User: How does this starting nanobody sit on its target, a resolvase/invertase-type recombinase catalytic domain-containing protein from Eubacteriales?

Target: MSKKNKKLMCAVYLSVDAPDKEIQEKEEKQFRYIKDYCKGNGLKIVKSYHRAGLSRCEMQKHFVELARQIEVGELQAVVIANSRYISCGVYDLYMKVGRIAAAGGKVYSVDEGLLELPIQ

Starting nanobody: QVQLVETGGGSVQAGDSLTLSCAASERISRFLMLGWYRQVPGKEREPVAALYRLEGSTNYADSVEGRFTISRDNAKNTMYLRMSSLKPEDTAVYYCAASHSYNENDEYEYWGQGTQVTVSS

In silico complex, binder last:
Amino acid sequence: MSKKNKKLMCAVYLSVDAPDKEIQEKEEKQFRYIKDYCKGNGLKIVKSYHRAGLSRCEMQKHFVELARQIEVGELQAVVIANSRYISCGVYDLYMKVGRIAAAGGKVYSVDEGLLELPIQ
Amino acid sequence: QVQLVETGGGSVQAGDSLTLSCAASERISRFLMLGWYRQVPGKEREPVAALYRLEGSTNYADSVEGRFTISRDNAKNTMYLRMSSLKPEDTAVYYCAASHSYNENDEYEYWGQGTQVTVSS
């Protein structure tokens, strides 16, 4: 059976800066924000992840795993709300976006659009 | 390592209610998917109930819809399966499951050891 053109398969990555008691509510709000963006931009959400209790620096291990999944064709993109939530500095942001790009994927930010290297 | 431990299983009569508990070794808010499965000897493990945190939704097997309710208590790091109007066909080992991430295939990372539920006619 032939396949028709499909939306890009993406993972949503949630990351909020909030006290522990507020994290859950804010993640749900961020998810709705990203979901609305995905609907309008040809992105199908097939996985969702969250930083949970990790620092923005510590979340790099999640981006390593996301890149691996992109390399094997399980995903084509990662979608975030804003780049400031996924890095602890410009170098760290560059490494995360670059890792996804090197695997053949894309990072979309709702606030900033497609993130490309270099990012200013 | 995440550990999940079921309690609350036992023997009851048809028509009775029973609530299963699943305690997690970490904050339950770290899981984006929570679920309950059951297995009858000689059959495949089957889904019973799921809770999807980000969507705020639940899903149930047709055979238990309207009788079973999945829920959670963040303060106690516990999820629950409230089972009412139990039937002999609900006799099985019940497993809780959880995953830090959501995926559309309902693939869970962590599983409990199971608790027996026996419903006599």

Expert: Numbering runs sequentially along each chain. The binder's CDR3 lies along a target strand, with Tyr102 and Glu104 pairing backbone to backbone with target Ser48 and Val46. In CDR1, Leu32 rests against target Ser48, Tyr49 and His50. In CDR2, Arg53 and Glu55 form salt bridges to Glu27 and Lys35 on a target helix.

All structures and binding outcomes here are computed predictions, not measurements.

User: What happens in the first round, with R30P+L32F+S101V?

Expert: It is predicted to bind worse than the starting design, which remains the incumbent. Pro30 keeps the backbone hydrogen bond to target His50, Val101 still meets target Tyr49, and Phe32 additionally reaches target Leu14. However, binder Arg27 loses its salt bridge to target Asp20, and Glu55 leaves target Phe31. The bulkier ring may shift the binder, but no substitution is isolated.

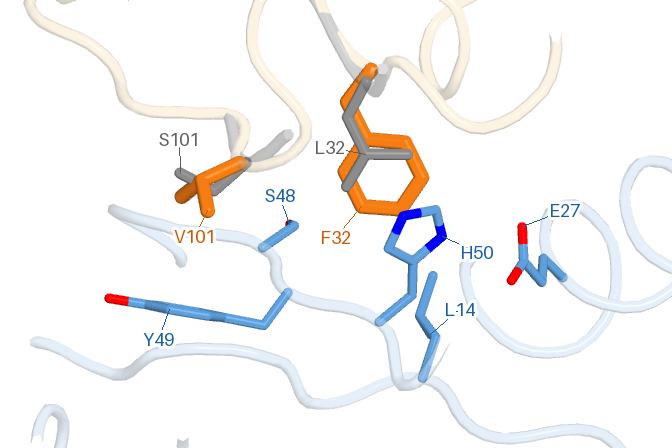
L32F and S101V near target Leu14, Ser48, Tyr49 and His50, with old side chains gray, new ones orange and target residues blue. The close-ups each come from a single predicted structure, whose polar contacts are dashed; only those that persist from model to model count as bonds in the text.

User: What about S29Y+Y102W+N103S?

Expert: This comes out ahead in the prediction and becomes the incumbent. Where Ser29 only grazes the target, Tyr29 lies against its Asp20, Ile23 and Gln24 and hydrogen-bonds to Asp20. Trp102 keeps the backbone pairing and extends its reach to target Ile45 and Val46, while Ser103 settles against target Lys47. Binder Arg30 also gains contact with target Ala52, and framework Arg72 hydrogen-bonds to target Gln24. The larger aromatics plausibly bury more surface, though the credit belongs to the combination.

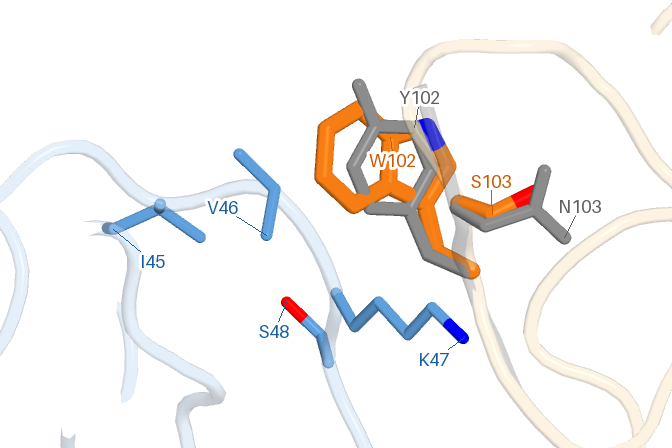
Y102W and N103S beside target Ile45, Val46, Lys47 and Ser48.

User: How does R27M+R30H+L32S fare on that design?

Expert: Predicted binding is sharply reduced. Met27 gives up the salt bridge to target Asp20, and His30 loses the backbone hydrogen bond to target His50. Ser32 hydrogen-bonds to that histidine but sacrifices leucine's packing along the strand. Binder Tyr29 also parts from target Asp20. New polar contacts elsewhere apparently cannot repay these combined losses.

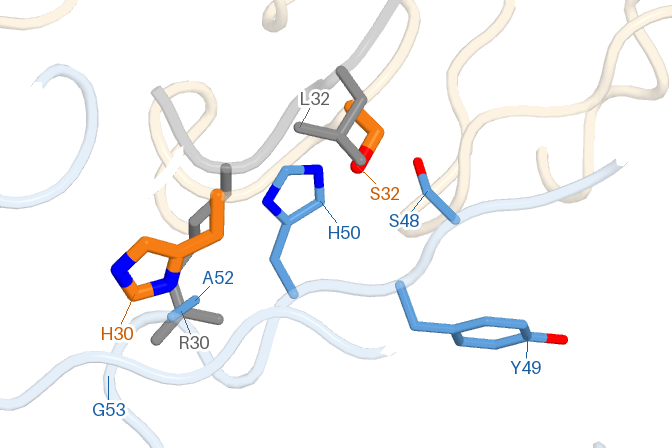
R30H and L32S with target Ser48, Tyr49, His50 and Ala52.

User: And S103D?

Expert: Predicted binding is essentially unchanged, so Ser103 stays. Serine rests against target Lys47, whereas aspartate only brushes it and Val46, forming no salt bridge despite the opposite charge. Binder His100 gains a backbone hydrogen bond to target His50, which may offset the looser contact.

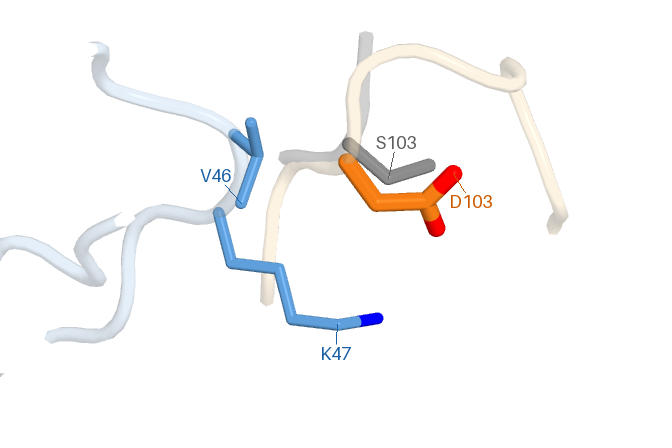
S103D next to target Val46 and Lys47.

User: What does R53H do?

Expert: The predicted effect is strongly negative. His53 still touches target Gln24, but the salt bridge to target Glu27 becomes a hydrogen bond. Binder Leu54 gains contact with that glutamate, while Tyr29 loses target Gln24. Histidine is shorter and mostly neutral, so it probably complements this acidic helix less well.

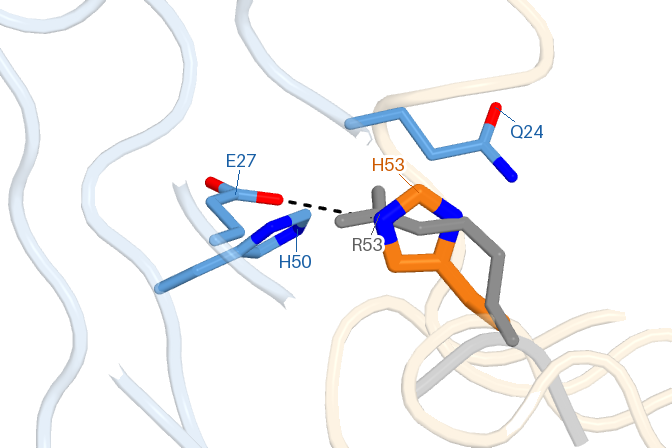
R53H among target Gln24, Glu27 and His50.

User: How about R30N+W102I+E104V?

Expert: It comes out far behind in the prediction. The backbone hydrogen bonds survive, but Asn30 loses target Ala52, Ile102 loses tryptophan's coverage of target Ile45 through Ser48, and Val104 cannot keep the salt bridge to target Lys44. This suggests that strand pairing needs side-chain support, although the individual costs cannot be separated here.

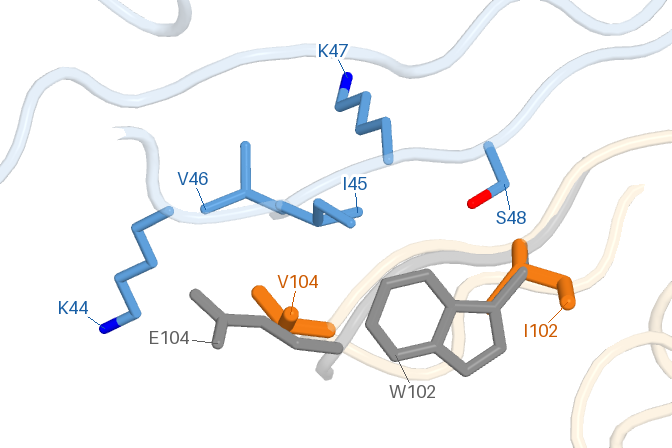
W102I and E104V along target Lys44 through Ser48.

User: What is the effect of L32I?

Expert: The variant is predicted to bind worse. Ile32 retains target Tyr49 and His50 but no longer reaches Ser48. Isoleucine branches closer to the backbone than leucine, and that shape seems to fit less well, even with a new hydrogen bond from binder Arg53 to target His50.

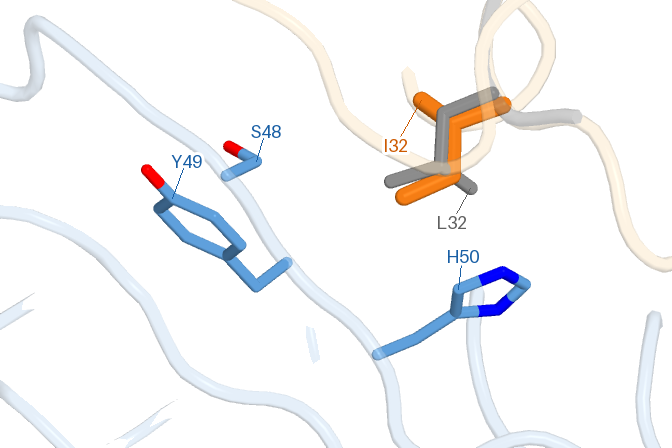
L32I facing target Ser48, Tyr49 and His50.

User: And S101T?

Expert: Predicted binding is improved, and Thr101 joins the incumbent. Like serine, it sits against target Tyr49, while binder Tyr29 loses its packing against target Asp20, so the contacts do not explain the gain. Threonine's extra methyl group might fill space or favor an extended backbone.

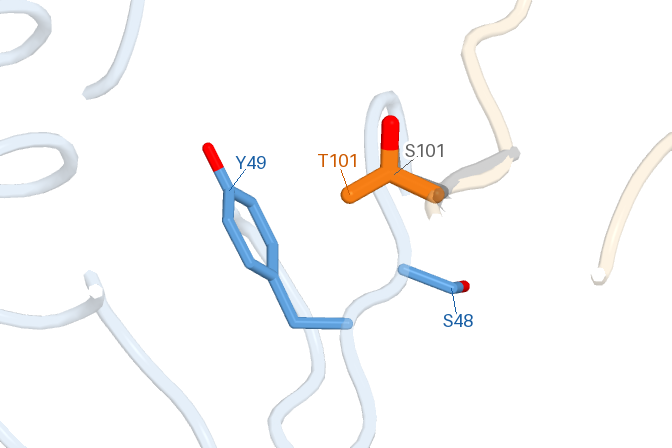
S101T beside target Ser48 and Tyr49.

User: What does the round with W102L show?

Expert: The predicted effect is negative. Leu102 preserves the backbone pairing with target Ser48 but lacks the indole's broad contact from target Ile45 to Ser48. Other contacts shift both ways, with binder Thr101 replacing Ser103 against target Lys47. Hydrophobicity alone seems insufficient where a wide, flat ring can cover the strand.

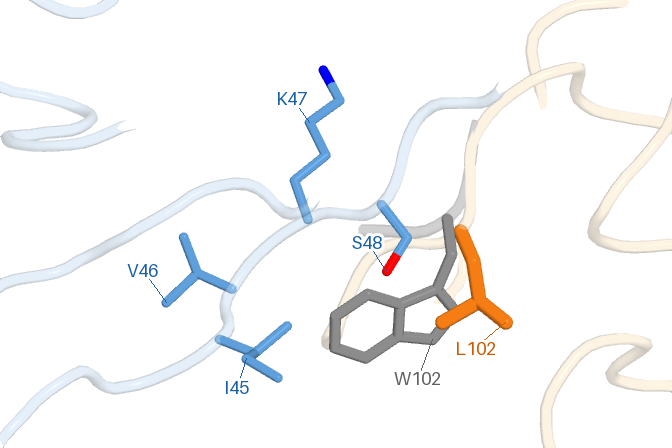
W102L alongside target Ile45, Val46, Lys47 and Ser48.

User: How does L32V compare with the incumbent?

Expert: It is predicted to bind much worse. Val32 keeps target His50 but loses Ser48 and Tyr49, and binder Trp102 also stops packing against target Ser48. Valine branches like isoleucine and is shorter still, which suggests that leucine's reach matters.

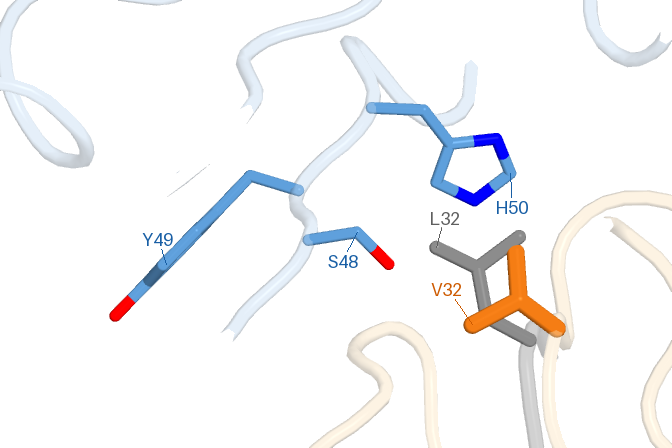
L32V with target Ser48, Tyr49 and His50.

User: What about R30N alone?

Expert: It comes out about level in the prediction, and Arg30 is retained. Asn30 loses target Ala52 but keeps the backbone hydrogen bond to target His50. Binder Arg27 and Tyr29 shed some packing without evident cost. Arginine thus appears dispensable here, which points toward the CDR3 substitutions as the trouble in R30N+W102I+E104V.

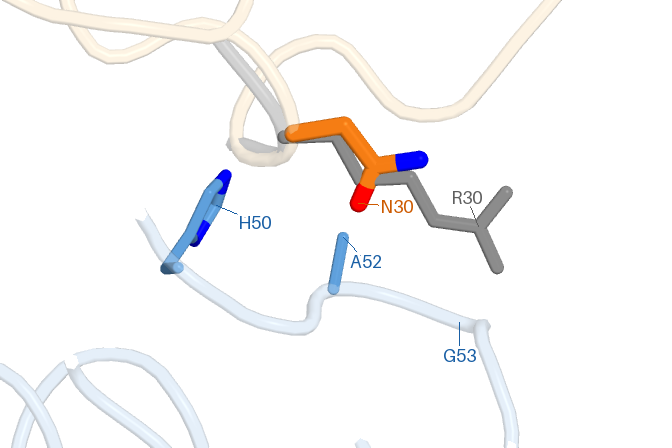
R30N near target His50, Ala52 and Gly53.

User: What does R53H do now that Thr101 is present?

Expert: Predicted binding is again reduced. In this incumbent, Arg53 forms salt bridges with target Glu27 and Glu28. His53 stays against target Gln24 but replaces those bridges with a hydrogen bond to Glu27. Nearby packing rearranges too, but lost charge pairing is the likely cause in both backgrounds.

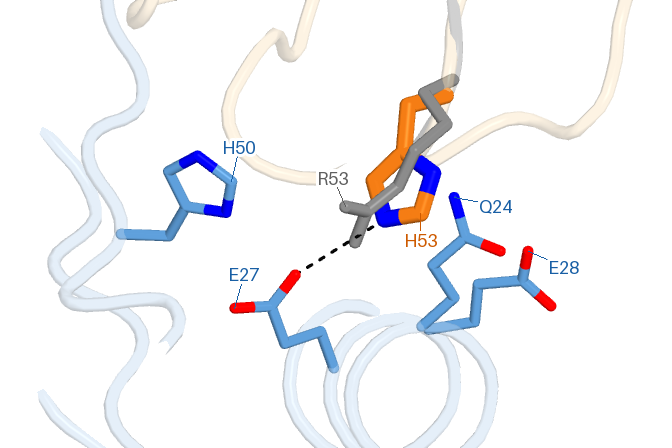
R53H amid target Gln24, Glu27, Glu28 and His50.

User: And R30Q+E55Y+S103F?

Expert: This combination falls far behind in the prediction. In the incumbent, Arg30 meets target His50 and Ala52, Glu55 engages target Phe31 and Lys35, and Ser103 touches target Lys47. The variant cannot be placed reliably on the target, so its contacts are unknown and offer no explanation.

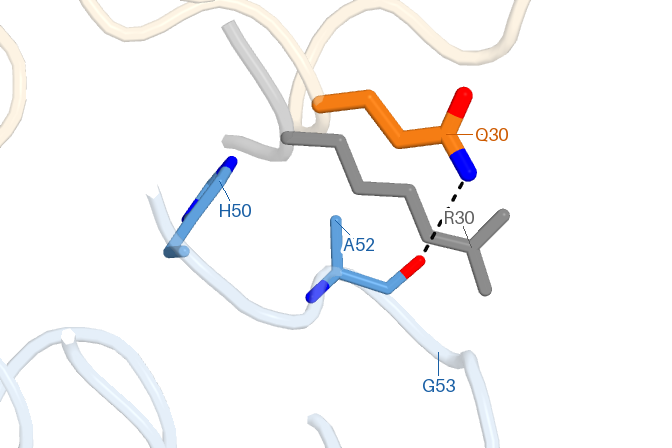
R30Q with target His50, Ala52 and Gly53.

User: What comes of R30K+H100N+E104R?

Expert: The design is predicted to bind worse. Lys30 and Asn100 each make a backbone hydrogen bond to target His50, but both positions lose target Ala52. Arg104 keeps the pairing with target Val46, yet puts a positive charge beside target Lys44, where glutamate forms a salt bridge. Repulsion is a plausible contributor, though this round does not isolate it.

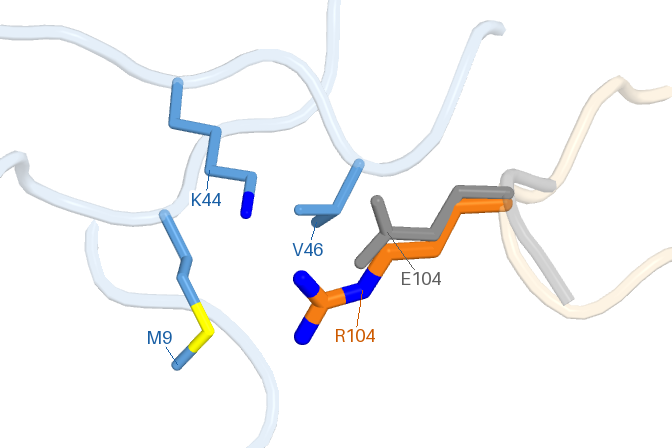
E104R near target Met9, Lys44 and Val46.

User: How does R53K fare?

Expert: Predicted binding is greatly reduced. Lys53 still touches target Gln24 but bridges to neither Glu27 nor Glu28, and binder Tyr29 trades packing against target Gln24 for Asp20. Positive charge alone appears insufficient: arginine's longer reach and broad guanidinium group probably let it engage the glutamates.

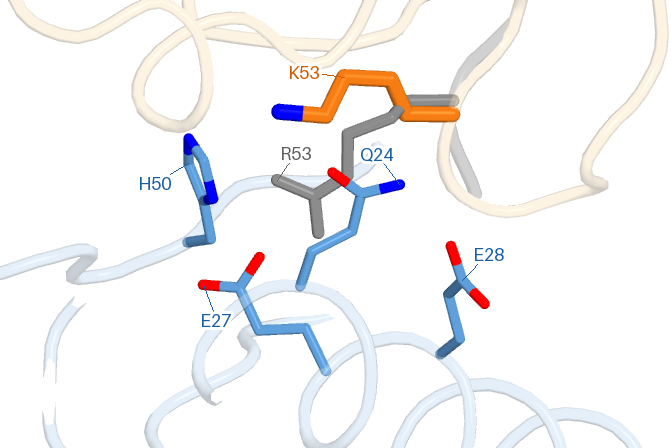
R53K facing target Gln24, Glu27, Glu28 and His50.

User: What about Y29F+R53N+S103G?

Expert: The predicted effect is large and negative. Phe29 lies against the helix but lacks the hydroxyl for hydrogen bonding to target Asp20. Asn53 loses the glutamate salt bridges, Gly103 scarcely meets the strand, and binder Arg72 releases target Gln24. Binder Asp106 gains a salt bridge to target Lys47, apparently too little to compensate. Earlier rounds make the loss of Arg53 a likely contributor.

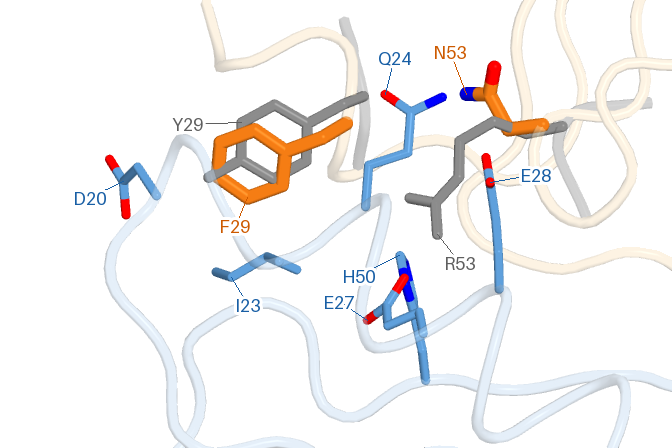
Y29F and R53N with target Asp20, Ile23, Gln24, Glu27 and Glu28.

User: Which design is best overall?

Expert: The incumbent carrying S29Y+S101T+Y102W+N103S is predicted to bind far better than the start, with a confidently modelled interface.

Final nanobody: QVQLVETGGGSVQAGDSLTLSCAASERIYRFLMLGWYRQVPGKEREPVAALYRLEGSTNYADSVEGRFTISRDNAKNTMYLRMSSLKPEDTAVYYCAASHTWSENDEYEYWGQGTQVTVSS

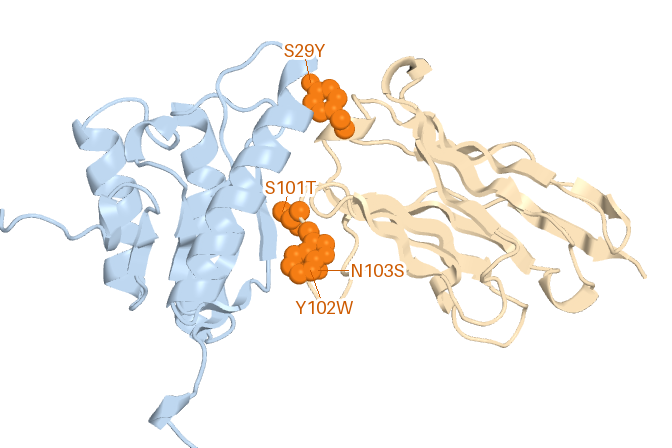
The final complex, with the target pale blue, the binder pale orange and side chains that differ from the start as orange spheres.

User: What does this target want from a binder?

Expert: Along the target strand, the predictions favor backbone pairing supported by well-fitted binder side chains: a broad aromatic like Trp102, threonine at 101 against target Tyr49, and leucine at 32 spanning target Ser48 to His50. Acidic Glu104 appears to suit target Lys44, though that evidence comes from combined substitutions.

At the target helix, they favor binder Arg53 facing target Glu27 and Glu28. The best design also places Tyr29 and Arg27 by target Asp20, Leu54 against target Leu14 and Phe31, and Glu55 by target Lys35, although none is tested alone. Binder positions 30 and 103 tolerate asparagine and aspartate respectively.

The predictions argue against isoleucine or valine at 32, aliphatic replacements at 102, histidine or lysine at 53, and probably positive charge at 104. Even conservative substitutions reduce predicted binding when they give up the reach or shape that fits this surface.